Client: The target is ribosomal-protein-serine acetyltransferase from Desmospora: MEKRQVTPMLILQGDPEIVLILFQLKDAPSLYHLINSSRNHLEPWLPWIREIHSLQAVEGYITRSLFDFSKGRQLHFGIWHQARLTGSVTVERIDTNSRIAELGYWLAPAYTGKGWMKRSVSQVIQYLFERHNINRVEIRCETDNKASNQVAQRLGFQLEGTLRQGAWKDGRFVDLHLYSLLRCHWKSPVDHCFTQINPPTLRT

The starting nanobody, numbered sequentially along its chain, is: EVQLVESGGGLVQAGGSLRLSCVASGISLGDNMLAWYRQPPGNERDWVATIIVDVKNYADSVKGRFTVSRDNAKNTLYLQMNSLEPEDTATYYCWDRDNDIWGQGTLVTVSS

Modelled complex:
């Protein structure tokens, strides 16, 4: 029986039902299936999903995400409920000099409206403040994306402004809301339950 | 050839204990995400517990009474069930999420 090689793994379990796990290559079939079944709902907001057109593309995405984790640049979490993959929270950018992190997130439409995104993002925020020396967490979302805006608002992020034509998407410029949350205003709603195997080398 | 086989079910009085086993053959359980589900008579299958590596997660109805564990040397997933109640009566199934394989189930009956 072949023994599997240990790869970098980080598990956030600060919620009684929702577990966040860095994507692993073995998750590729589940992730590919979830994206395919959710494509029409996700593509309007997440154009990169169009590049995910095969199992191999998902494997490539996961491989790149694990490499970026090993370099301390990004974290790509799957959101697991009752051992089923439901969506993702991503730390898209980490600026260690300014102590800033930026988040992105999505849920498959079948799992929306249950408060799971707020609970998932809370765990990532807690991890960033406790383990990554982050001071400021940012969320940027299109002004028309009501669901993403509501997550930031329900988590107590401050709307700092609108970035006029802040992104290029599908042949047009779109406006983004910029939300922020400072460490000193964060009241932890989750337990301190983190498990890390083969931690990355962080840059200073 | 590749299968999960549950055992350890049976009849037990309320307040009693049982230990369920789920033995894998043809695959290694290793670091896989493993779960226990149960199906009460006439009802849908309910989630009970998940284990990945050493991280454990439980349904509220069993927390503090049930413990999931894994013995990789025996390629076996366990569910220790303590302080059993009649509402725990169900067929219990193990699931290897990574391989998407279910066991056949083992019946647990808790009498008053």
């Amino acid at each position: 029986m072949e023994k599997r090689q240990v790869t970098p793994m980080l598990i956030l379990q600060g919620d009684p039902e929702i577990v966040l796990i860095l994507f692993q290559l073995k998750d590729a079939p589940s992730l590919y299936h979830l994206i395919n079944s959710s494509r029409n709902h996700l593509e309007p907001w997440l154009p990169w999903i169009r590049e995910i057109h095969s199992l191999q593309a998902v494997e490539g995405y996961i491989t790149r995400s694990l490499f970026d984790f090993s370099k301390g640049r990004q974290l790509h979490f799957g959101i697991w409920h009752q051992a089923r993959l439901t969506g993702s929270v991503t730390v898209e950018r980490i600026d260690t000099n300014s102590r800033i992190a930026e988040l992105g997130y999505w849920l498959a439409p079948a799992y929306t409206g249950k408060g799971w995104m707020k609970r998932s993002v809370s765990q990532v925020i807690q991890y960033l403040f406790e383990r990554h020396n982050i001071n400021r967490v940012e969320i940027r979302c299109e002004t028309d994306n009501k669901a993403s805006n509501q997550v930031a608002q329900r988590l107590g992020f401050q709307l700092e402004g609108t970035l006029r034509q802040g992104a290029w998407k599908d042949g047009r410029f779109v406006d983004l809301h910029l939300y922020s949350l400072l460490r000193c205003h964060w009241k932890s709603p989750v337990d301190h339950c983190f498990t890390q195997i083969n931690p990355p080398t962080l840059r200073t | 050839e590749v299968q999960l086989v549950e055992s350890g079910g049976g009849l037990v009085q309320a307040g009693g204990s049982l230990r369920l086993s789920c033995v894998a053959s043809g695959i290694s359980l290793g670091d896989n995400m493993l779960a226990w589900y149960r199906q009460p008579p006439g009802n849908e299958r309910d989630w009970v517990a998940t284990i990945i590596v050493d991280v454990k997660n439980y349904a509220d109805s069993v927390k503090g009474r049930f413990t999931v564990s894994r013995d990789n040397a025996k390629n076996t997933l366990y569910l220790q069930m303590n302080s059993l109640e009649p509402e725990d009566t169900a067929t219990y199934y193990c699931w290897d999420r990574d391989n998407d394989i279910w066991g056949q189930g083992t019946l647990v009956t808790v009498s008053s």

Consultant: Every structure here is computed rather than measured, as is every verdict on whether a change strengthens, weakens or maintains binding.

Client: What do the binder replacements Ser28Ala in CDR1 and Arg97His in CDR3 do?

Consultant: Computed binding goes down. Ser28 has no lasting target contact, but Arg97 forms a salt bridge with target Asp27, hydrogen-bonds to Ser30 and rests against Trp80 and Ala83. Shorter, mostly neutral histidine may not manage this, though the design cannot be placed reliably. The starting sequence remains the template, our best so far.

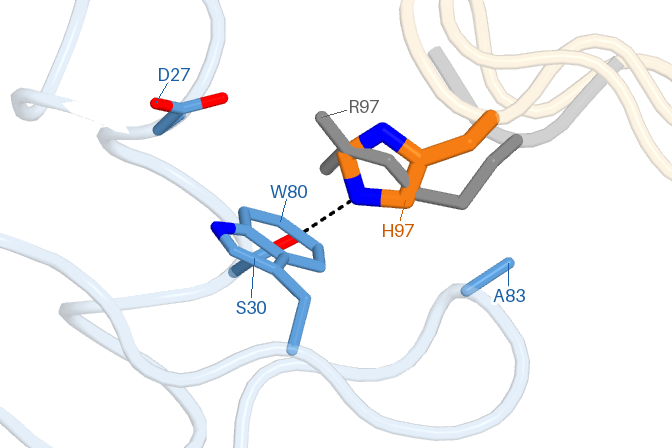
Arg97His is shown near target Asp27, Ser30, Trp80 and Ala83, with the old side chain gray, the new one orange and target residues blue. Only one of the repeated predictions is pictured each time, with dashes for its possible hydrogen bonds; the discussion ignores those that don't recur across predictions.

Client: What about Val53Ala in CDR2?

Consultant: Predicted binding is essentially unchanged. Valine lies against target Ile197, whereas alanine only grazes Met9, so the valine contact seems dispensable. The template stays.

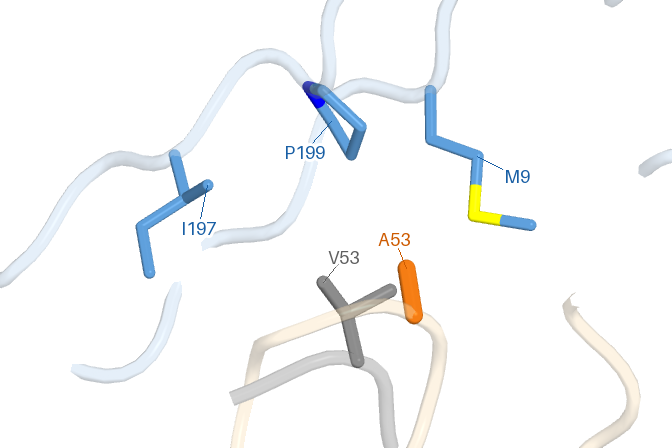
Val53Ala is shown with target Met9, Ile197 and Pro199.

Client: And Asp54Val in CDR2 with Trp95Ile in CDR3?

Consultant: This pair is expected to reduce affinity and is dropped. Asp54 has no steady partner, while Trp95 leans on target Ala83 and Arg84. The new binding geometry is uncertain, so the contacts cannot tell us which replacement is responsible.

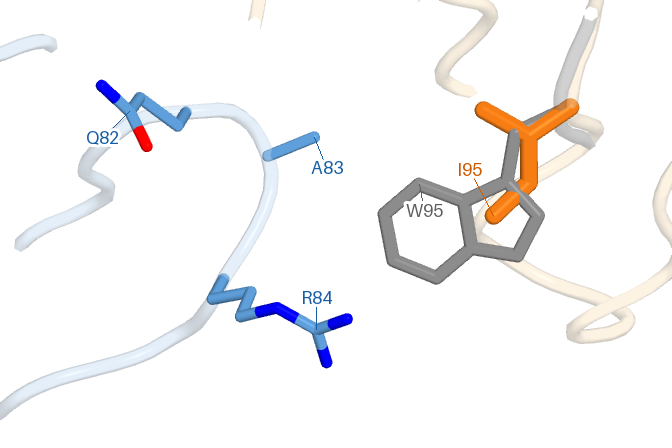
Trp95Ile is overlaid on the template's pose beside target Gln82, Ala83 and Arg84.

Client: How does Ser28Asn fare with Ile52Asp?

Consultant: The design is predicted to bind worse, and the template stands. Binder Ser28 makes no regular contact, but Ile52 in CDR2 sits against Ile21 on a target strand. Putting a charge against that hydrophobic side chain is plausibly costly, although no dependable pose emerges to show it.

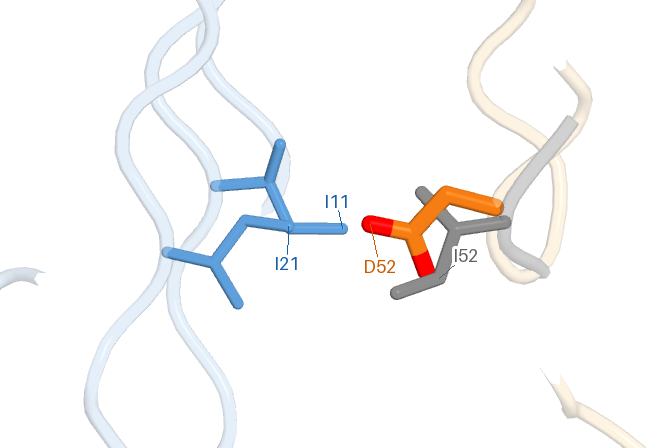
Ile52Asp is overlaid on the template's pose near target Ile11 and Ile21.

Client: Suppose Val53Ala is combined with Trp95Leu?

Consultant: Computed binding goes up, and this becomes the template. Binder Ala53 brushes target Met9 and Ile11, while Leu95 gives up tryptophan's contacts with Ala83 and Arg84. Binder Arg97 also loses its hydrogen bond to target Ser30 and comes near the like-charged Arg84. Since Val53Ala alone is neutral, Trp95Leu probably makes the difference, but these contacts do not explain why.

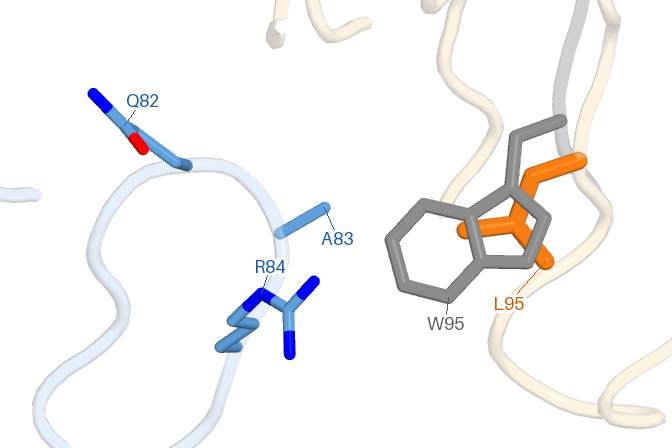
Trp95Leu is shown with target Gln82, Ala83 and Arg84.

Client: What happens with Met33Phe in CDR1 and Asp98Ala in CDR3?

Consultant: Computed binding goes down sharply, so neither is kept. Met33 nestles against target Trp80 and Ala83. Asp98 lies against Lys26 on a target helix and forms a salt bridge with it, despite the negative Asp27 nearby. Alanine cannot make that bridge, and rigid phenylalanine may fit less easily than methionine, but the placement is too uncertain to check.

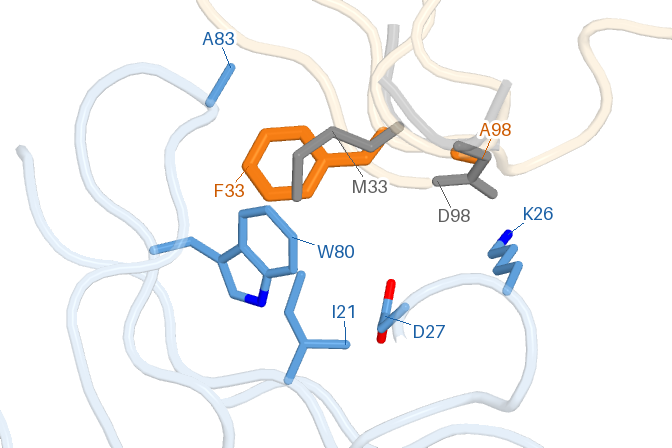
Met33Phe and Asp98Ala are shown with target Ile21, Lys26, Asp27, Trp80 and Ala83.

Client: And Ala53Phe with Lys56Ser, both in CDR2?

Consultant: Expected affinity holds level, leaving the template as it is. Phenylalanine makes fuller contact than alanine, reaching target Met9 and Ile197, without a net benefit for the pair. Binder position 56 hydrogen-bonds to target Gln13 through its backbone, which serine does just as lysine does.

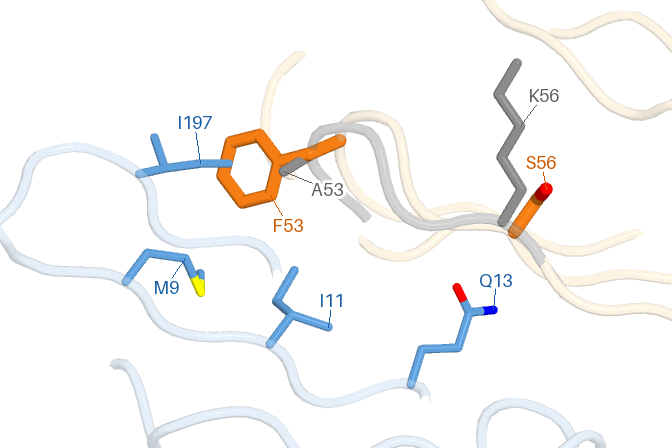
Ala53Phe and Lys56Ser are shown with target Met9, Ile11, Gln13 and Ile197.

Client: What of Met33Trp with Asn57Asp in CDR2?

Consultant: Predicted binding is about the same, but the nanobody sits differently. In the template, Met33 meets target Trp80 and Ala83, and Asn57 hydrogen-bonds to Gln13 and the Pro16 backbone. Now Trp33 contacts target Trp48, Glu51, Ile52 and Tyr61, with a hydrogen bond to Glu51. Asp57 touches target His53 and hydrogen-bonds to the backbone of His53 and Ser54. This says little about their fit at the original site, and neither is adopted.

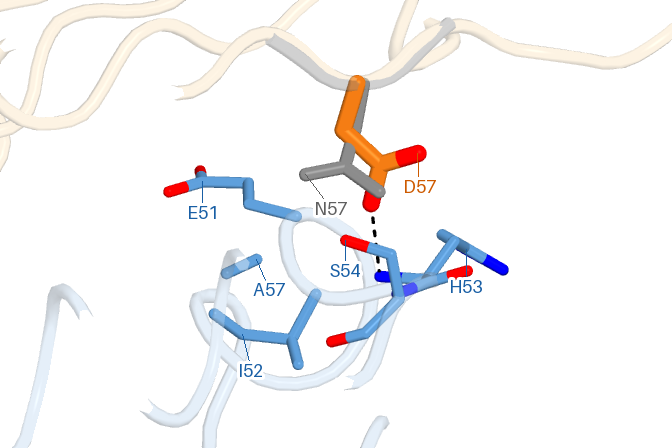
Asn57Asp is shown with target Glu51, Ile52, His53, Ser54 and Ala57, with the old binder overlaid on the new pose.

Client: How about Ile52Leu with Ala53Tyr?

Consultant: Computed binding hardly moves, so the template is retained. Leucine keeps the contact with target Ile21 and adds Ile11. Tyrosine settles against target Met9 and Asn198, where alanine only skims Met9 and Ile11. The extra contact brings no overall gain in this combination.

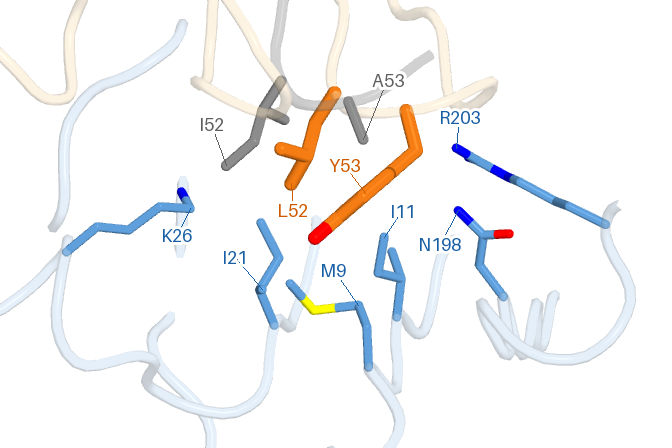
Ile52Leu and Ala53Tyr are shown with target Met9, Ile11, Ile21, Lys26, Asn198 and Arg203.

Client: What do Asp31Gly in CDR1 and Arg97Tyr do?

Consultant: They are expected to reduce affinity greatly and are discarded. Asp31 has no stable target contact. In this template, Arg97 lies against target Trp80 and hydrogen-bonds to the Ala83 backbone. Tyrosine may be unable to reproduce that, or glycine may loosen CDR1; the model gives no trustworthy pose to decide.

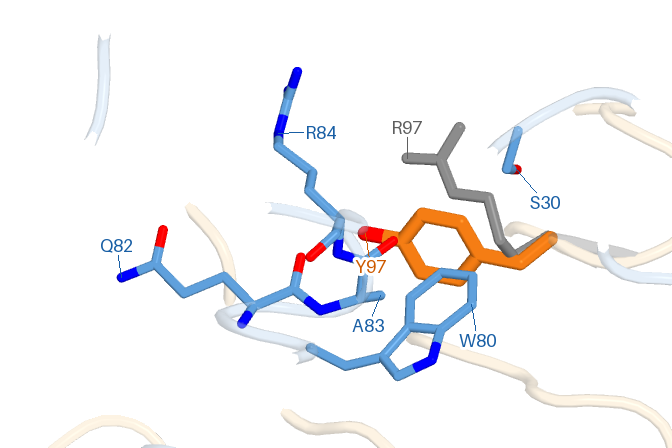
Arg97Tyr is overlaid on the template's pose near target Ser30, Trp80, Gln82, Ala83 and Arg84.

Client: And Ile52Leu paired with Asp98Val?

Consultant: This design is predicted to bind far worse and is set aside. Its position on the target is unresolved, so the fate of binder 52's contact with target Ile21 is unknown. Leucine there is tolerated alongside Tyr53, so suspicion falls on Val98, which cannot form the salt bridge to target Lys26.

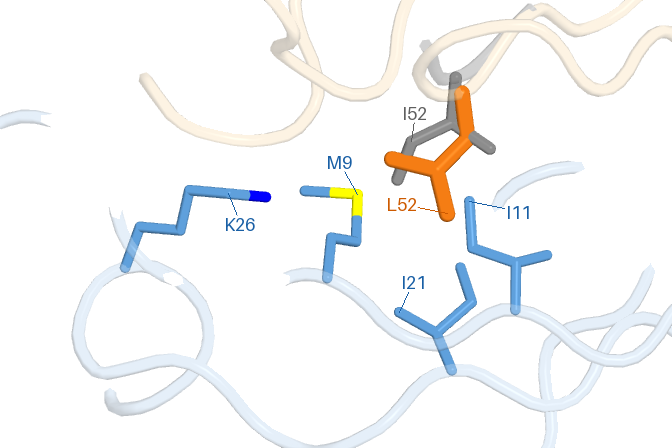
Ile52Leu is overlaid on the template's pose near target Met9, Ile11, Ile21 and Lys26.

Client: What about Asp31Pro with Arg97Lys?

Consultant: Computed binding goes down, and the template is unchanged. Lysine keeps the charge but lacks arginine's flat guanidinium group, which may matter for the contacts with target Trp80 and Ala83. Proline could also distort CDR1, even though Asp31 has no steady partner. With no reliable placement, both explanations remain open.

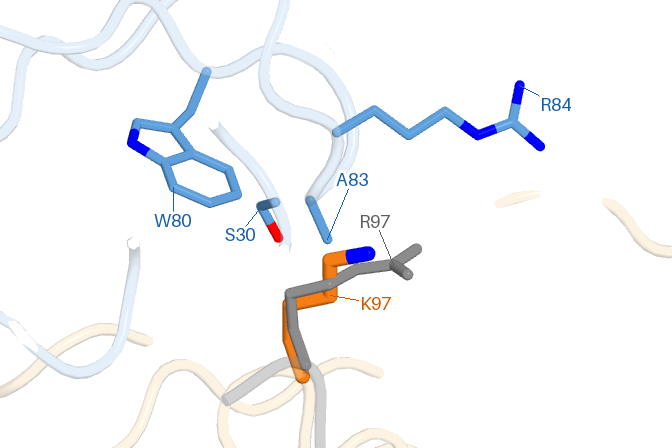
Arg97Lys is shown with target Ser30, Trp80, Ala83 and Arg84.

Client: How does Ile52Val with Asn57Leu turn out?

Consultant: The pair is expected to enhance affinity greatly and joins the template. Valine preserves the contact with target Ile21. Leucine trades asparagine's hydrogen bonds to target Gln13 and the Pro16 backbone for contact with Val19 on a strand. Covering hydrophobic surface may be worth more than polar bonds that compete with water, though neither replacement is tested alone.

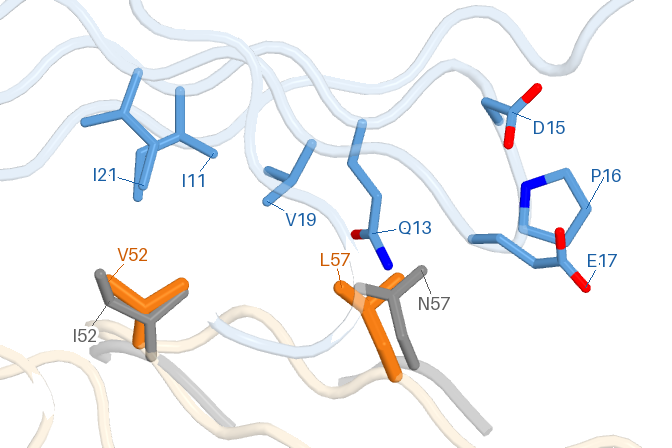
Asn57Leu and Ile52Val are shown with target Ile11, Gln13, Asp15, Pro16, Glu17, Val19 and Ile21.

Client: And Val55His in CDR2 with Asp98Glu?

Consultant: Computed binding goes down steeply, so both are left out. Histidine keeps valine's contacts with target Ile11 and Gln13 and adds a hydrogen bond to Gln13. Glutamate still touches target Lys26 but loses the salt bridge, while remaining near the negative Asp27. That suggests side-chain length matters as well as charge, although histidine may share the blame.

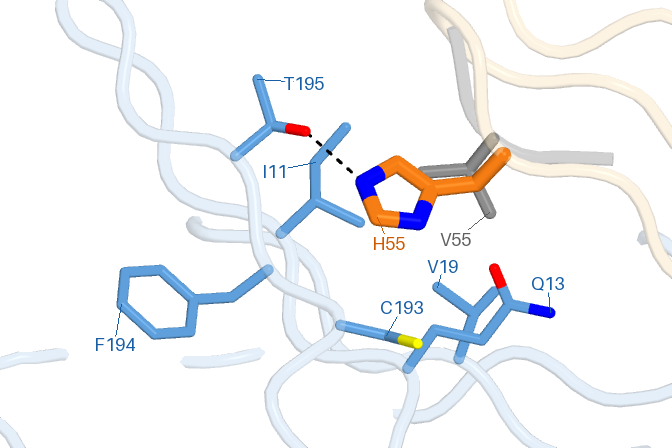
Val55His is shown with target Ile11, Gln13, Val19, Cys193, Phe194 and Thr195.

Client: What does Ala53Tyr do by itself on this template?

Consultant: It is predicted to bind better and is carried forward. Alanine here contacts target Ile197, whereas tyrosine spreads across Met9, Ile11 and Lys26. Its broad ring probably covers that largely nonpolar surface more fully. The same replacement gives no gain alongside Leu52 and Asn57, so its value seems to depend on its neighbors.

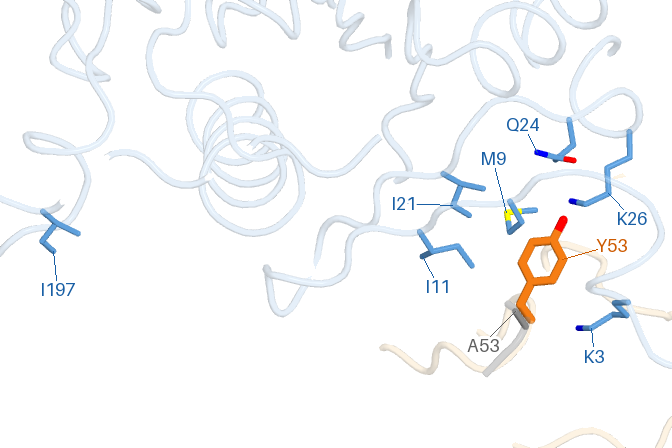
Ala53Tyr is shown with target Lys3, Met9, Ile11, Ile21, Gln24, Lys26 and Ile197.

Client: And Tyr53His with Asp98Lys?

Consultant: A large drop in affinity is expected, and the template stays. Histidine retains target Met9 and Ile11 but no longer reaches Lys26. Binder Lys98 still touches target Lys26, but a positive side chain now stands where the salt bridge was. Binder Arg97 gains contact with target Trp80, evidently too little to compensate.

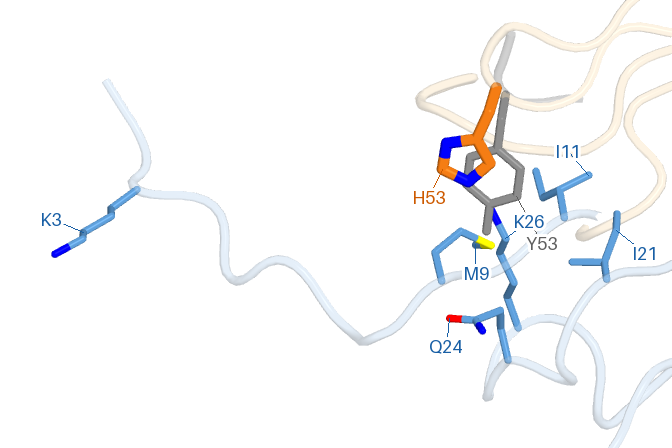
Tyr53His is shown with target Lys3, Met9, Ile11, Ile21, Gln24 and Lys26.

Client: Which design is best overall?

Consultant: The one carrying Ile52Val, Val53Tyr, Asn57Leu and Trp95Leu is predicted to bind far better than the start, with a confidently modelled interface. Its sequence is: EVQLVESGGGLVQAGGSLRLSCVASGISLGDNMLAWYRQPPGNERDWVATIVYDVKLYADSVKGRFTVSRDNAKNTLYLQMNSLEPEDTATYYCLDRDNDIWGQGTLVTVSS

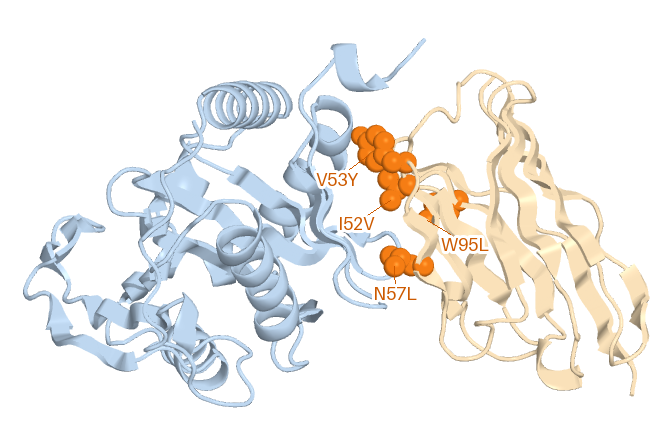
The whole final complex is shown with the target pale blue, the binder pale orange and side chains that differ from the start as orange spheres.

Client: What does this target want from a binder?

Consultant: The predictions favor a hydrophobic CDR2 face: Val52 against target Ile21, Tyr53 across Met9, Ile11 and Lys26, Val55 against Ile11 and Gln13, and Leu57 on Val19. Binder Met33 covers target Trp80 and Ala83, while framework Tyr37 and Trp47 hold Gln82 through a hydrogen bond to its backbone and close contact, respectively. Leucine is preferred to tryptophan at binder position 95, despite having no steady contact.

In CDR3, they favor keeping Arg97, hydrogen-bonded to the target's Ala83 backbone, and Asp98, salt-bridged to Lys26. Every design replacing either is predicted to bind worse, even with lysine at 97 or glutamate at 98, though each also carries another replacement. With the same caveat, the predictions argue against a negative charge at binder position 52, beside the target's hydrophobic strands.